# Side-chain swaps in a minibinder for a Streptomyces protein

The starting design is an 87-residue minibinder with three helices, set against a secreted protein or lipoprotein from Streptomyces, possibly just one domain of it. The binder meets the target through its opening loop, its first two helices and its tail.

Target sequence: MATAEVLAAYRQYLAEVTKAYARASTEGTDIEKYSSGAALATVQSETKAMNKAGQVTTGKPGSTPEVTAISLDRTVPKATITDCMDVSRWTLVDGATRKEVGLPTERLTRYVDVISVEKWRKQWIVIEEKPQERTC

Starting binder: DEEEEFSLRELLYLLIRAYIQIVRDVEEVDEDELEAIVDEIEKEIEELSEETRERLYRFLEKLYEIALEIYAAHFPAYGLRSYFPRI

Here is the predicted structure of the unmutated complex.
């Protein structure tokens, strides 16, 4: 039950991230309902930079998440998701020309991501993503 | 539109954790220490009148909003994930 709720919240978070990046803005999204902390700060910062550059994304990230730890008996319940994040089909483009923006060649496109999730006000939300230097 | 409210204990936990993270410049806070501090403060607050507790709760909510803004300003460059790193 808690495991399923954690995964559902993570899927909603990713859906909101995808919407925000497609528009280079968090306005009109529910990202703040499904995230806080470093995770939200990252989304806000990156979409602002994208907006200034006139860039948006097409596609969406791939995700194969698994809850690898959960702790319920505390003031703020916590869970850890280990995901194989695949950004190979999530593409940054110029908003006007739709041409692909070149990215560093060392960028990993399919990698292990460790996600911290907490339950705030009865809602599981994503607090932080820690990508690992490990492909999957 | 309408959101669930934090319980007093949740709000204290989150606010104190944010304070420690910012002031001590650390990502992780000892969970047992944090829970103990929250326990102690909650006991003091429970001894106040309901009117005083409500006013204090609203004050703490505002402090937490400020703490979130400071946190965001402190950590946008530190260890933050970028899906599309530039140059």
């Amino acid at each position: 039950m808690a495991t399923a709720e954690v995964l559902a919240a993570y899927r909603q978070y990713l859906a909101e991230v995808t919407k925000a990046y497609a528009r280079a803005s968090t306005e009109g999204t529910d990202i703040e309902k499904y995230s806080s902390g470093a995770a939200l700060a990252t989304v806000q910062s990156e979409t602002k930079a994208m907006n200034k550059a006139g860039q948006v994304t097409t596609g969406k990230p791939g995700s194969t998440p698994e809850v690898t730890a959960i702790s319920l008996d505390r003031t703020v319940p916590k869970a850890t998701i280990t995901d194989c994040m695949d950004v190979s089909r999530w593409t940054l483009v110029d908003g006007a020309t739709r041409k692909e923006v070149g990215l560093p060649t060392e960028r990993l496109t399919r990698y292990v991501d460790v996600i911290s999730v907490e339950k705030w006000r009865k809602q599981w939300i994503v607090i932080e993503e820690k990508p690992q230097e490990r492909t999957c | 539109d309408e959101e669930e409210e934090f319980s007093l204990r949740e709000l204290l936990y989150l606010l104190i954790r944010a304070y420690i993270q910012i002031v001590r410049d650390v990502e992780e806070v000892d969970e047992d220490e944090l829970e103990a501090i929250v326990d102690e403060i909650e006991k003091e607050i429970e001894e106040l009148s309901e009117e005083t507790r409500e006013r204090l709760y609203r004050f703490l909510e505002k402090l937490y909003e400020i703490a979130l803004e400071i946190y965001a300003a402190h950590f946008p460059a530190y260890g933050l994930r970028s899906y599309f790193p530039r140059i």

The binder's first helix lies against target Thr75, Val76 and Trp120, while Tyr83 and Phe84 in its tail settle around target Tyr21 and Trp90. Every structure and binding outcome here is computed, and none is measured.

Each variant is made from the baseline, the best design so far, and compared with it. Swaps are always in the binder and carry forward only when the variant becomes the baseline.

## Glutamate 31 to valine, tyrosine 83 to phenylalanine

Binder Glu31 rests on target Arg74. Binder Tyr83 lies against target Tyr21 and Trp90 and hydrogen-bonds to Glu129, Glu46 and Arg107. What happens when both become less polar?

The variant is predicted to bind far worse. The binder shifts, Val31 only grazes target Arg74, and Phe83 keeps its aromatic neighbours without those hydrogen bonds. The missing hydroxyl may matter, but neither swap is tested alone.

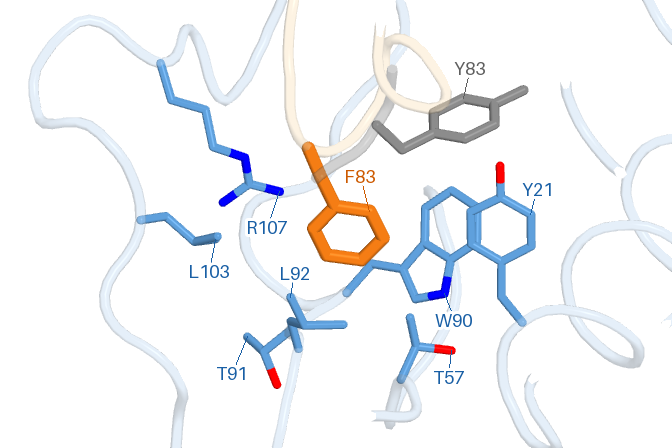
Tyrosine 83 to phenylalanine, with the old side chain gray, the new one orange, and target residues including Tyr21 and Trp90 blue. Each close-up shows one of several predicted models, with close polar atoms joined by dashes; the text follows the consensus of the predictions, so the two can differ.

## Alanine 72 to valine, proline 76 to alanine

Neither of these third-helix residues touches the target consistently. Does changing them matter?

Predicted binding is better, and this becomes the baseline. Val72 reaches target Leu40 and Ala41, and binder Phe75 now meets target Gly37 and Ala38. Ala76 makes no lasting contact. Valine may fill a hydrophobic gap while removing proline steadies the helix, though their shares are unknown.

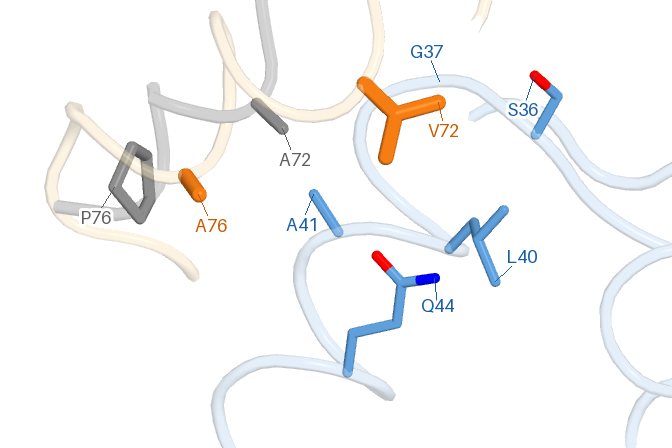
Alanine 72 to valine and proline 76 to alanine, near target Gly37, Leu40 and Ala41.

## Proline 85 to methionine

Pro85, in the binder's tail, leans on target Arg107. How does a flexible side chain fare here?

It is predicted to bind worse. Met85 touches target Pro104 instead, and binder Tyr83 and Phe84 each lose a backbone hydrogen bond. Proline's rigid ring probably holds these neighbours in position.

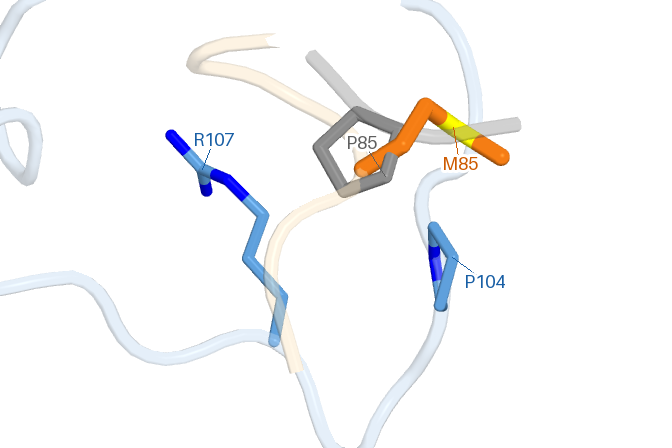
Proline 85 to methionine, beside target Pro104 and Arg107.

## Glutamate 4 to aspartate, phenylalanine 6 to tyrosine

In the baseline's opening loop, Glu4 forms a salt bridge with target Lys122, and Phe6 contacts target Trp120 and Arg121. What do a shorter acid and an added hydroxyl do?

Together they give better predicted binding, and both join the baseline. Asp4 and Tyr6 each rest on target Arg121, and Asp4 makes a backbone hydrogen bond to it. That may seat the loop more securely, but neither swap can take sole credit.

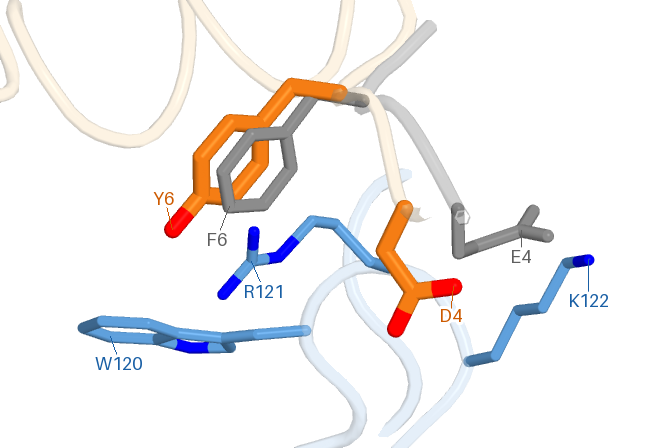
Glutamate 4 to aspartate and phenylalanine 6 to tyrosine, with target Trp120, Arg121 and Lys122.

## Leucine 14 to lysine, tyrosine 71 to lysine

Leu14 in the binder's first helix touches target Trp120, and Tyr71 in its third covers target Gly37. Can these sites take positive charges?

The prediction is far worse binding, with a placement too uncertain for contacts to be read. Burying charge against nonpolar surface is a plausible cost at either site.

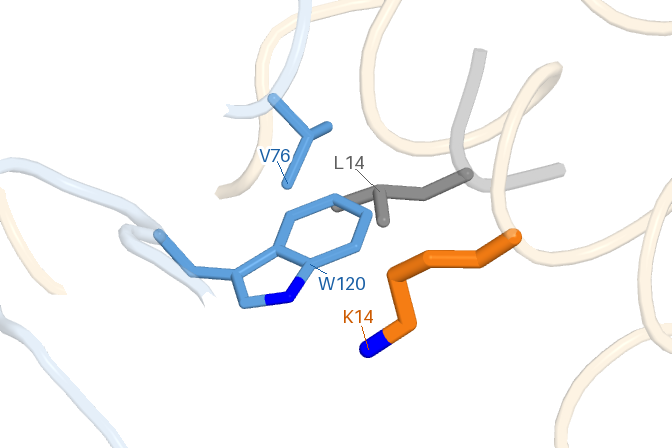
Leucine 14 to lysine, with target Val76 and Trp120.

## Phenylalanine 75 to methionine, serine 82 to threonine

The binder's third-helix Phe75 lies over target Gly37 and Ala38, and its tail residue Ser82 hydrogen-bonds to target Glu46. What follows from replacing both?

Predicted binding is about the same, so the baseline stays. Met75 covers the same residues, suggesting that a ring is not essential. Thr82 touches target Glu46 without the hydrogen bond, and a few contacts elsewhere disappear at no evident net cost.

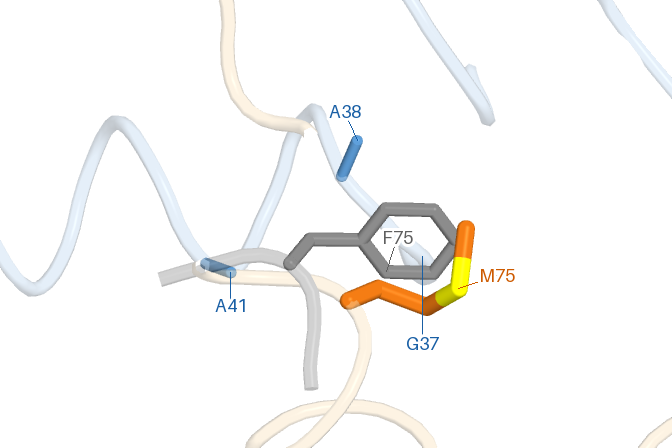
Phenylalanine 75 to methionine, by target Gly37, Ala38 and Ala41.

## Tyrosine 6 to phenylalanine, leucine 14 to isoleucine

Binder Tyr6 sits against target Arg121, and binder Leu14 against target Trp120. What if one loses its hydroxyl and the other branches closer to the backbone?

This pair is predicted to bind worse. Both new residues touch target Trp120, and Phe6 still meets target Arg121, so the contacts do not explain the decline.

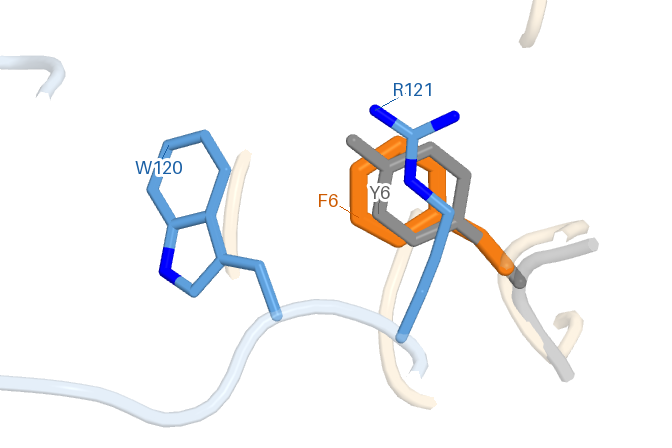
Tyrosine 6 to phenylalanine, next to target Trp120 and Arg121.

## Glycine 79 to arginine

Gly79, in the loop after the binder's third helix, has no regular partner on the target. What does a long, positive side chain bring?

Modelled binding gets worse. Arg79 merely brushes target Glu128, and binder Arg81 loses its salt bridge to target Asp113. The loop may depend on glycine's backbone freedom.

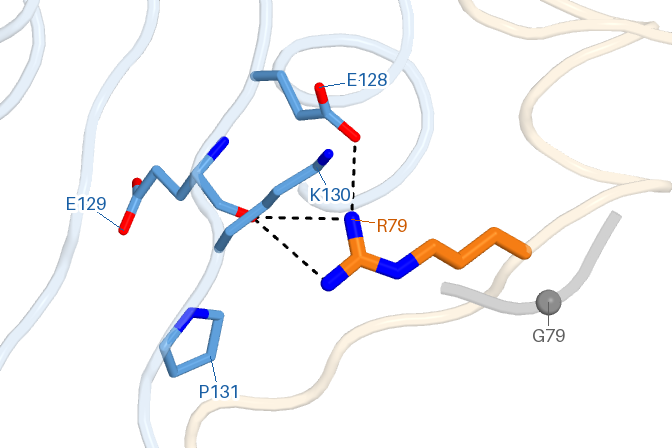
Glycine 79 to arginine, with target Glu128 through Pro131.

## Tyrosine 71 to phenylalanine

Binder Tyr71 rests on target Gly37. Does its hydroxyl make a difference?

Without it, the design is predicted to bind worse. Phe71 still covers target Gly37, but binder Leu68 loses target Trp120 and binder Val72 loses target Leu40. The smaller side chain may seat the third helix less well.

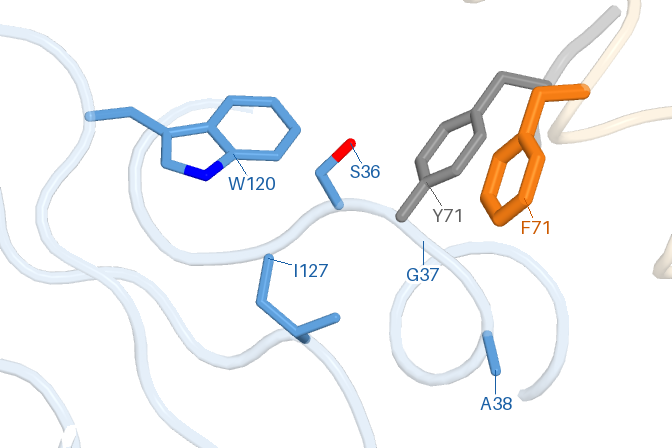
Tyrosine 71 to phenylalanine, among target Gly37, Trp120 and Ile127.

## Leucine 14 to phenylalanine

Binder Leu14 presses against target Trp120. How does an aromatic ring compare?

Binding is predicted to be far worse. Phe14 keeps the contact, but binder Leu68 loses its own with the same tryptophan. The bulkier ring probably crowds a site that the leucines share.

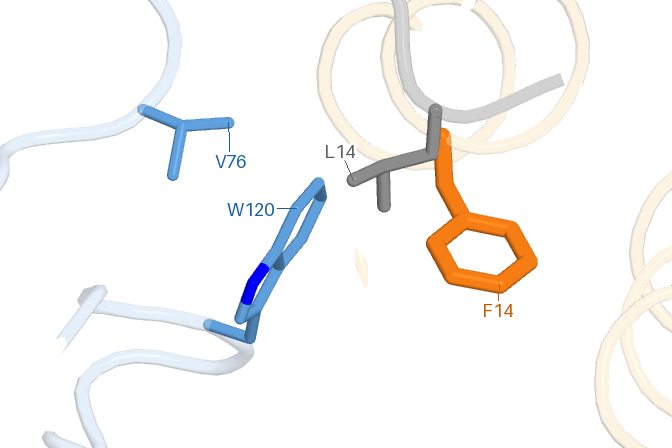
Leucine 14 to phenylalanine, beside target Val76 and Trp120.

## Glutamate 35 to valine

From the binder's second helix, Glu35 hydrogen-bonds to target Thr75. What does a short hydrophobic residue do in its place?

The swap leads to far worse predicted binding. Val35 makes no consistent contact, binder Tyr13 loses its hydrogen bond to target Lys78, and some third-helix packing goes too. Glutamate's reach and hydrogen bonding seem to help position the whole binder.

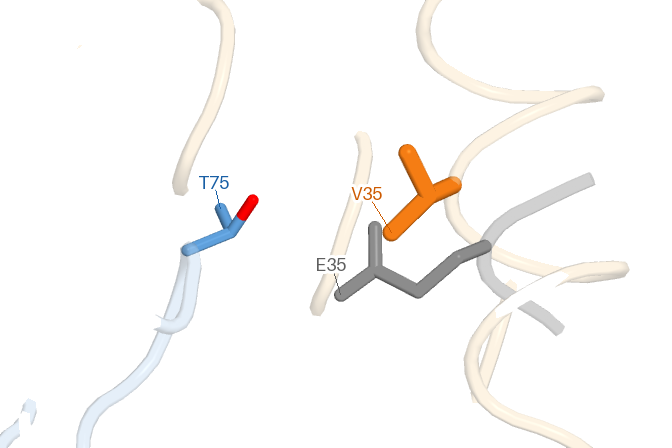
Glutamate 35 to valine, near target Thr75.

## Tyrosine 6 to isoleucine, leucine 14 to methionine

Binder Tyr6 and Leu14 contact target Arg121 and Trp120, respectively. How do a branched chain and a flexible one serve these partners?

The variant is expected to bind far worse. Both contacts persist, yet binder Glu28 loses its salt bridge to target Lys130, and binder Arg81 its bonds to target Tyr111 and Asp113. A changed local fit may spread across the interface, starting from either swap.

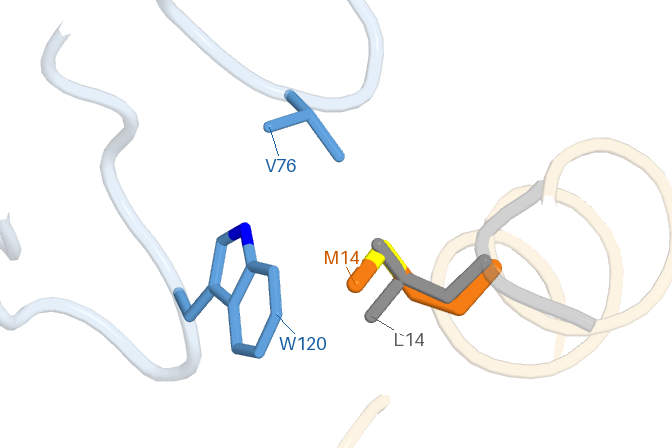
Leucine 14 to methionine, alongside target Val76 and Trp120.

## Phenylalanine 75 to tyrosine

Binder Phe75 spans target Gly37 and Ala38. What comes of adding a hydroxyl to its ring?

Computed binding is worse. Tyr75 retains only target Ala38, and the salt bridge from binder Glu28 to target Lys130 goes. Since methionine appears tolerated, this spot may prefer a nonpolar side chain.

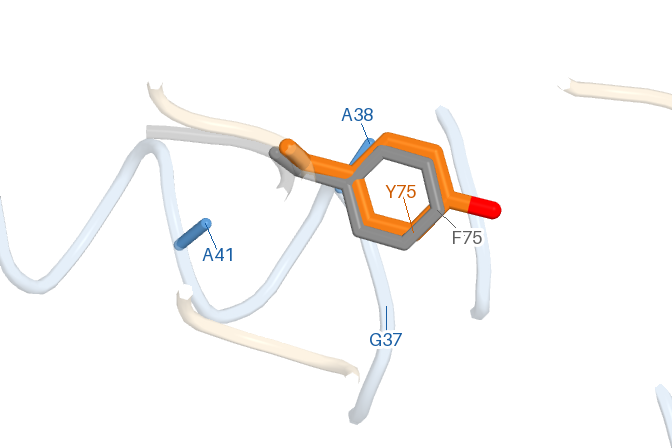
Phenylalanine 75 to tyrosine, with target Gly37, Ala38 and Ala41.

## Glutamate 5 to phenylalanine, glutamate 27 to glutamine

Both lie in binder loops: Glu5 skims target Arg121, and Glu27 sits near the like charge of target Glu128. What is the effect of removing these acids?

The design is predicted to bind far worse. Both new residues make only glancing contact, binder Glu31 loses a salt bridge to target Arg74, and binder Phe75 leaves target Gly37 and Ala38. Any relief from repulsion is apparently outweighed, though which swap is responsible is unclear.

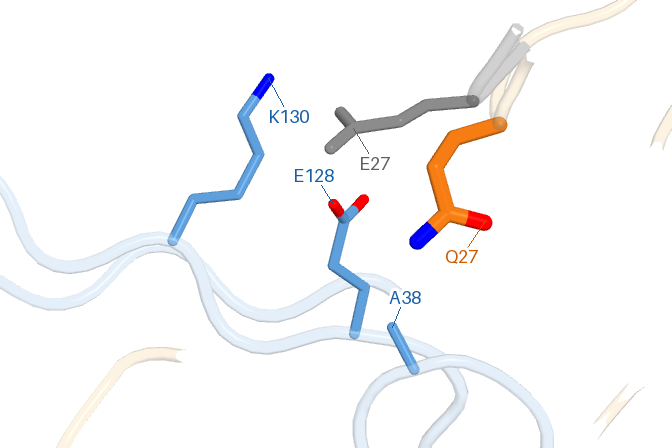
Glutamate 27 to glutamine, near target Ala38, Glu128 and Lys130.

## Glutamate 5 to tyrosine, tyrosine 13 to phenylalanine

Binder Glu5 hardly reaches target Arg121, while first-helix Tyr13 lies on target Thr75 and Val76 and hydrogen-bonds to Lys78. How do these swaps fare together?

Predicted binding comes out worse. Tyr5 stays peripheral, and Phe13 keeps the packing but cannot make the hydrogen bond. That loss is a plausible cause, although this variant, like the previous one, also removes binder Glu5.

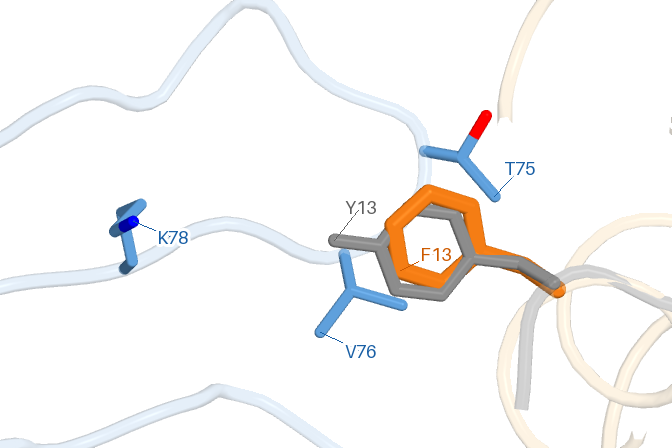
Tyrosine 13 to phenylalanine, by target Thr75, Val76 and Lys78.

## Tyrosine 83 to glycine, phenylalanine 84 to lysine

Both tail rings nestle against target Tyr21 and Trp90, with Phe84 also reaching target Leu92 and Leu103. What happens without them?

The model predicts far worse binding. Gly83 has no stable contact, Lys84 just grazes target Glu46, and the binder shifts, bringing its Ile87 onto target Trp90 and Leu92. That probably cannot replace the hydrophobic burial the rings provide.

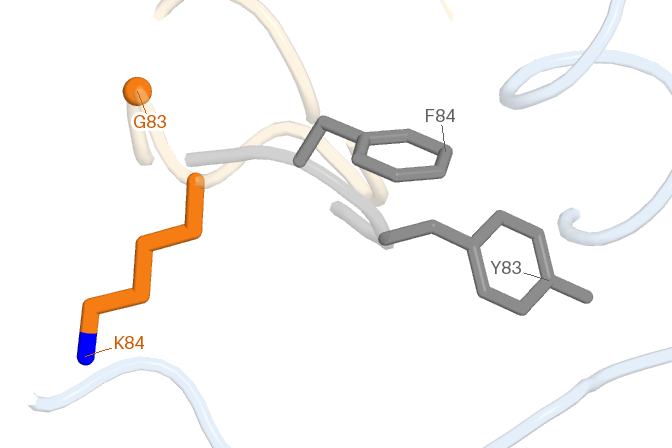
Tyrosine 83 to glycine and phenylalanine 84 to lysine, with the old binder laid onto the new pose.

## Tyrosine 71 to tryptophan

Binder Tyr71 lies over target Gly37. How does a larger, double ring fit?

This variant is predicted to bind better and becomes the baseline. Trp71 keeps target Gly37 and adds target Trp120 and Ile127. Having no side chain, glycine likely leaves room for a broad ring to bridge to these hydrophobic neighbours, consistent with the poorer showing of the smaller phenylalanine.

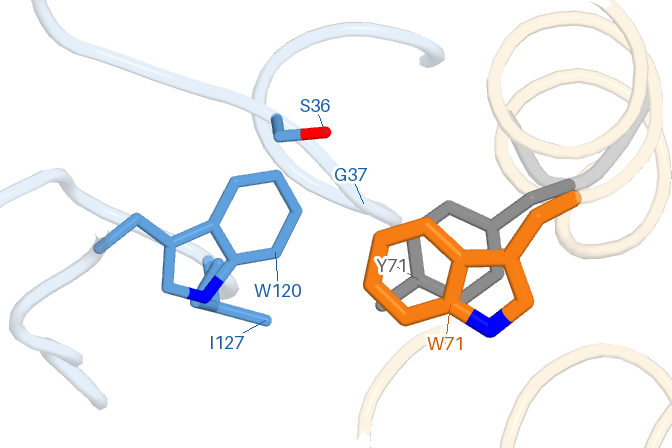
Tyrosine 71 to tryptophan, among target Gly37, Trp120 and Ile127.

## What this target wants from a binder

The best design overall carries Asp4, Tyr6, Trp71, Val72 and Ala76. It is predicted to bind far better than the start, with a confidently modelled interface.

Final binder: DEEDEYSLRELLYLLIRAYIQIVRDVEEVDEDELEAIVDEIEKEIEELSEETRERLYRFLEKLYEIALEIWVAHFAAYGLRSYFPRI

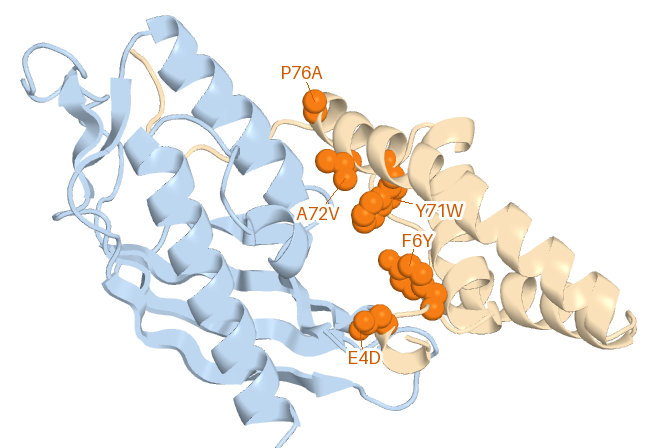
The final complex, with the target pale blue, the binder pale orange, and side chains that differ from the start as orange spheres.

The predictions favor a hydrophobic face on the binder's third helix: tryptophan at 71 across target Gly37, Trp120 and Ile127, valine at 72 (tested together with alanine at 76), and phenylalanine or perhaps methionine at 75. Against target Trp120, they favor leucine at binder position 14. Every variant replacing it fares worse, though only phenylalanine is tested alone.

In the binder's tail, they favor aromatic Tyr83 and Phe84 on target Tyr21 and Trp90, with flexible Gly79 and rigid Pro85 nearby. The preferred polar contacts join binder Glu35 to target Thr75, binder Tyr13 to target Lys78, and the binder's Asp4 and Tyr6 pair to target Arg121.

The predictions argue against putting lysine into the hydrophobic patches, crowding binder position 14, adding a hydroxyl at 75, or trading hydrogen-bonding side chains for nonpolar ones.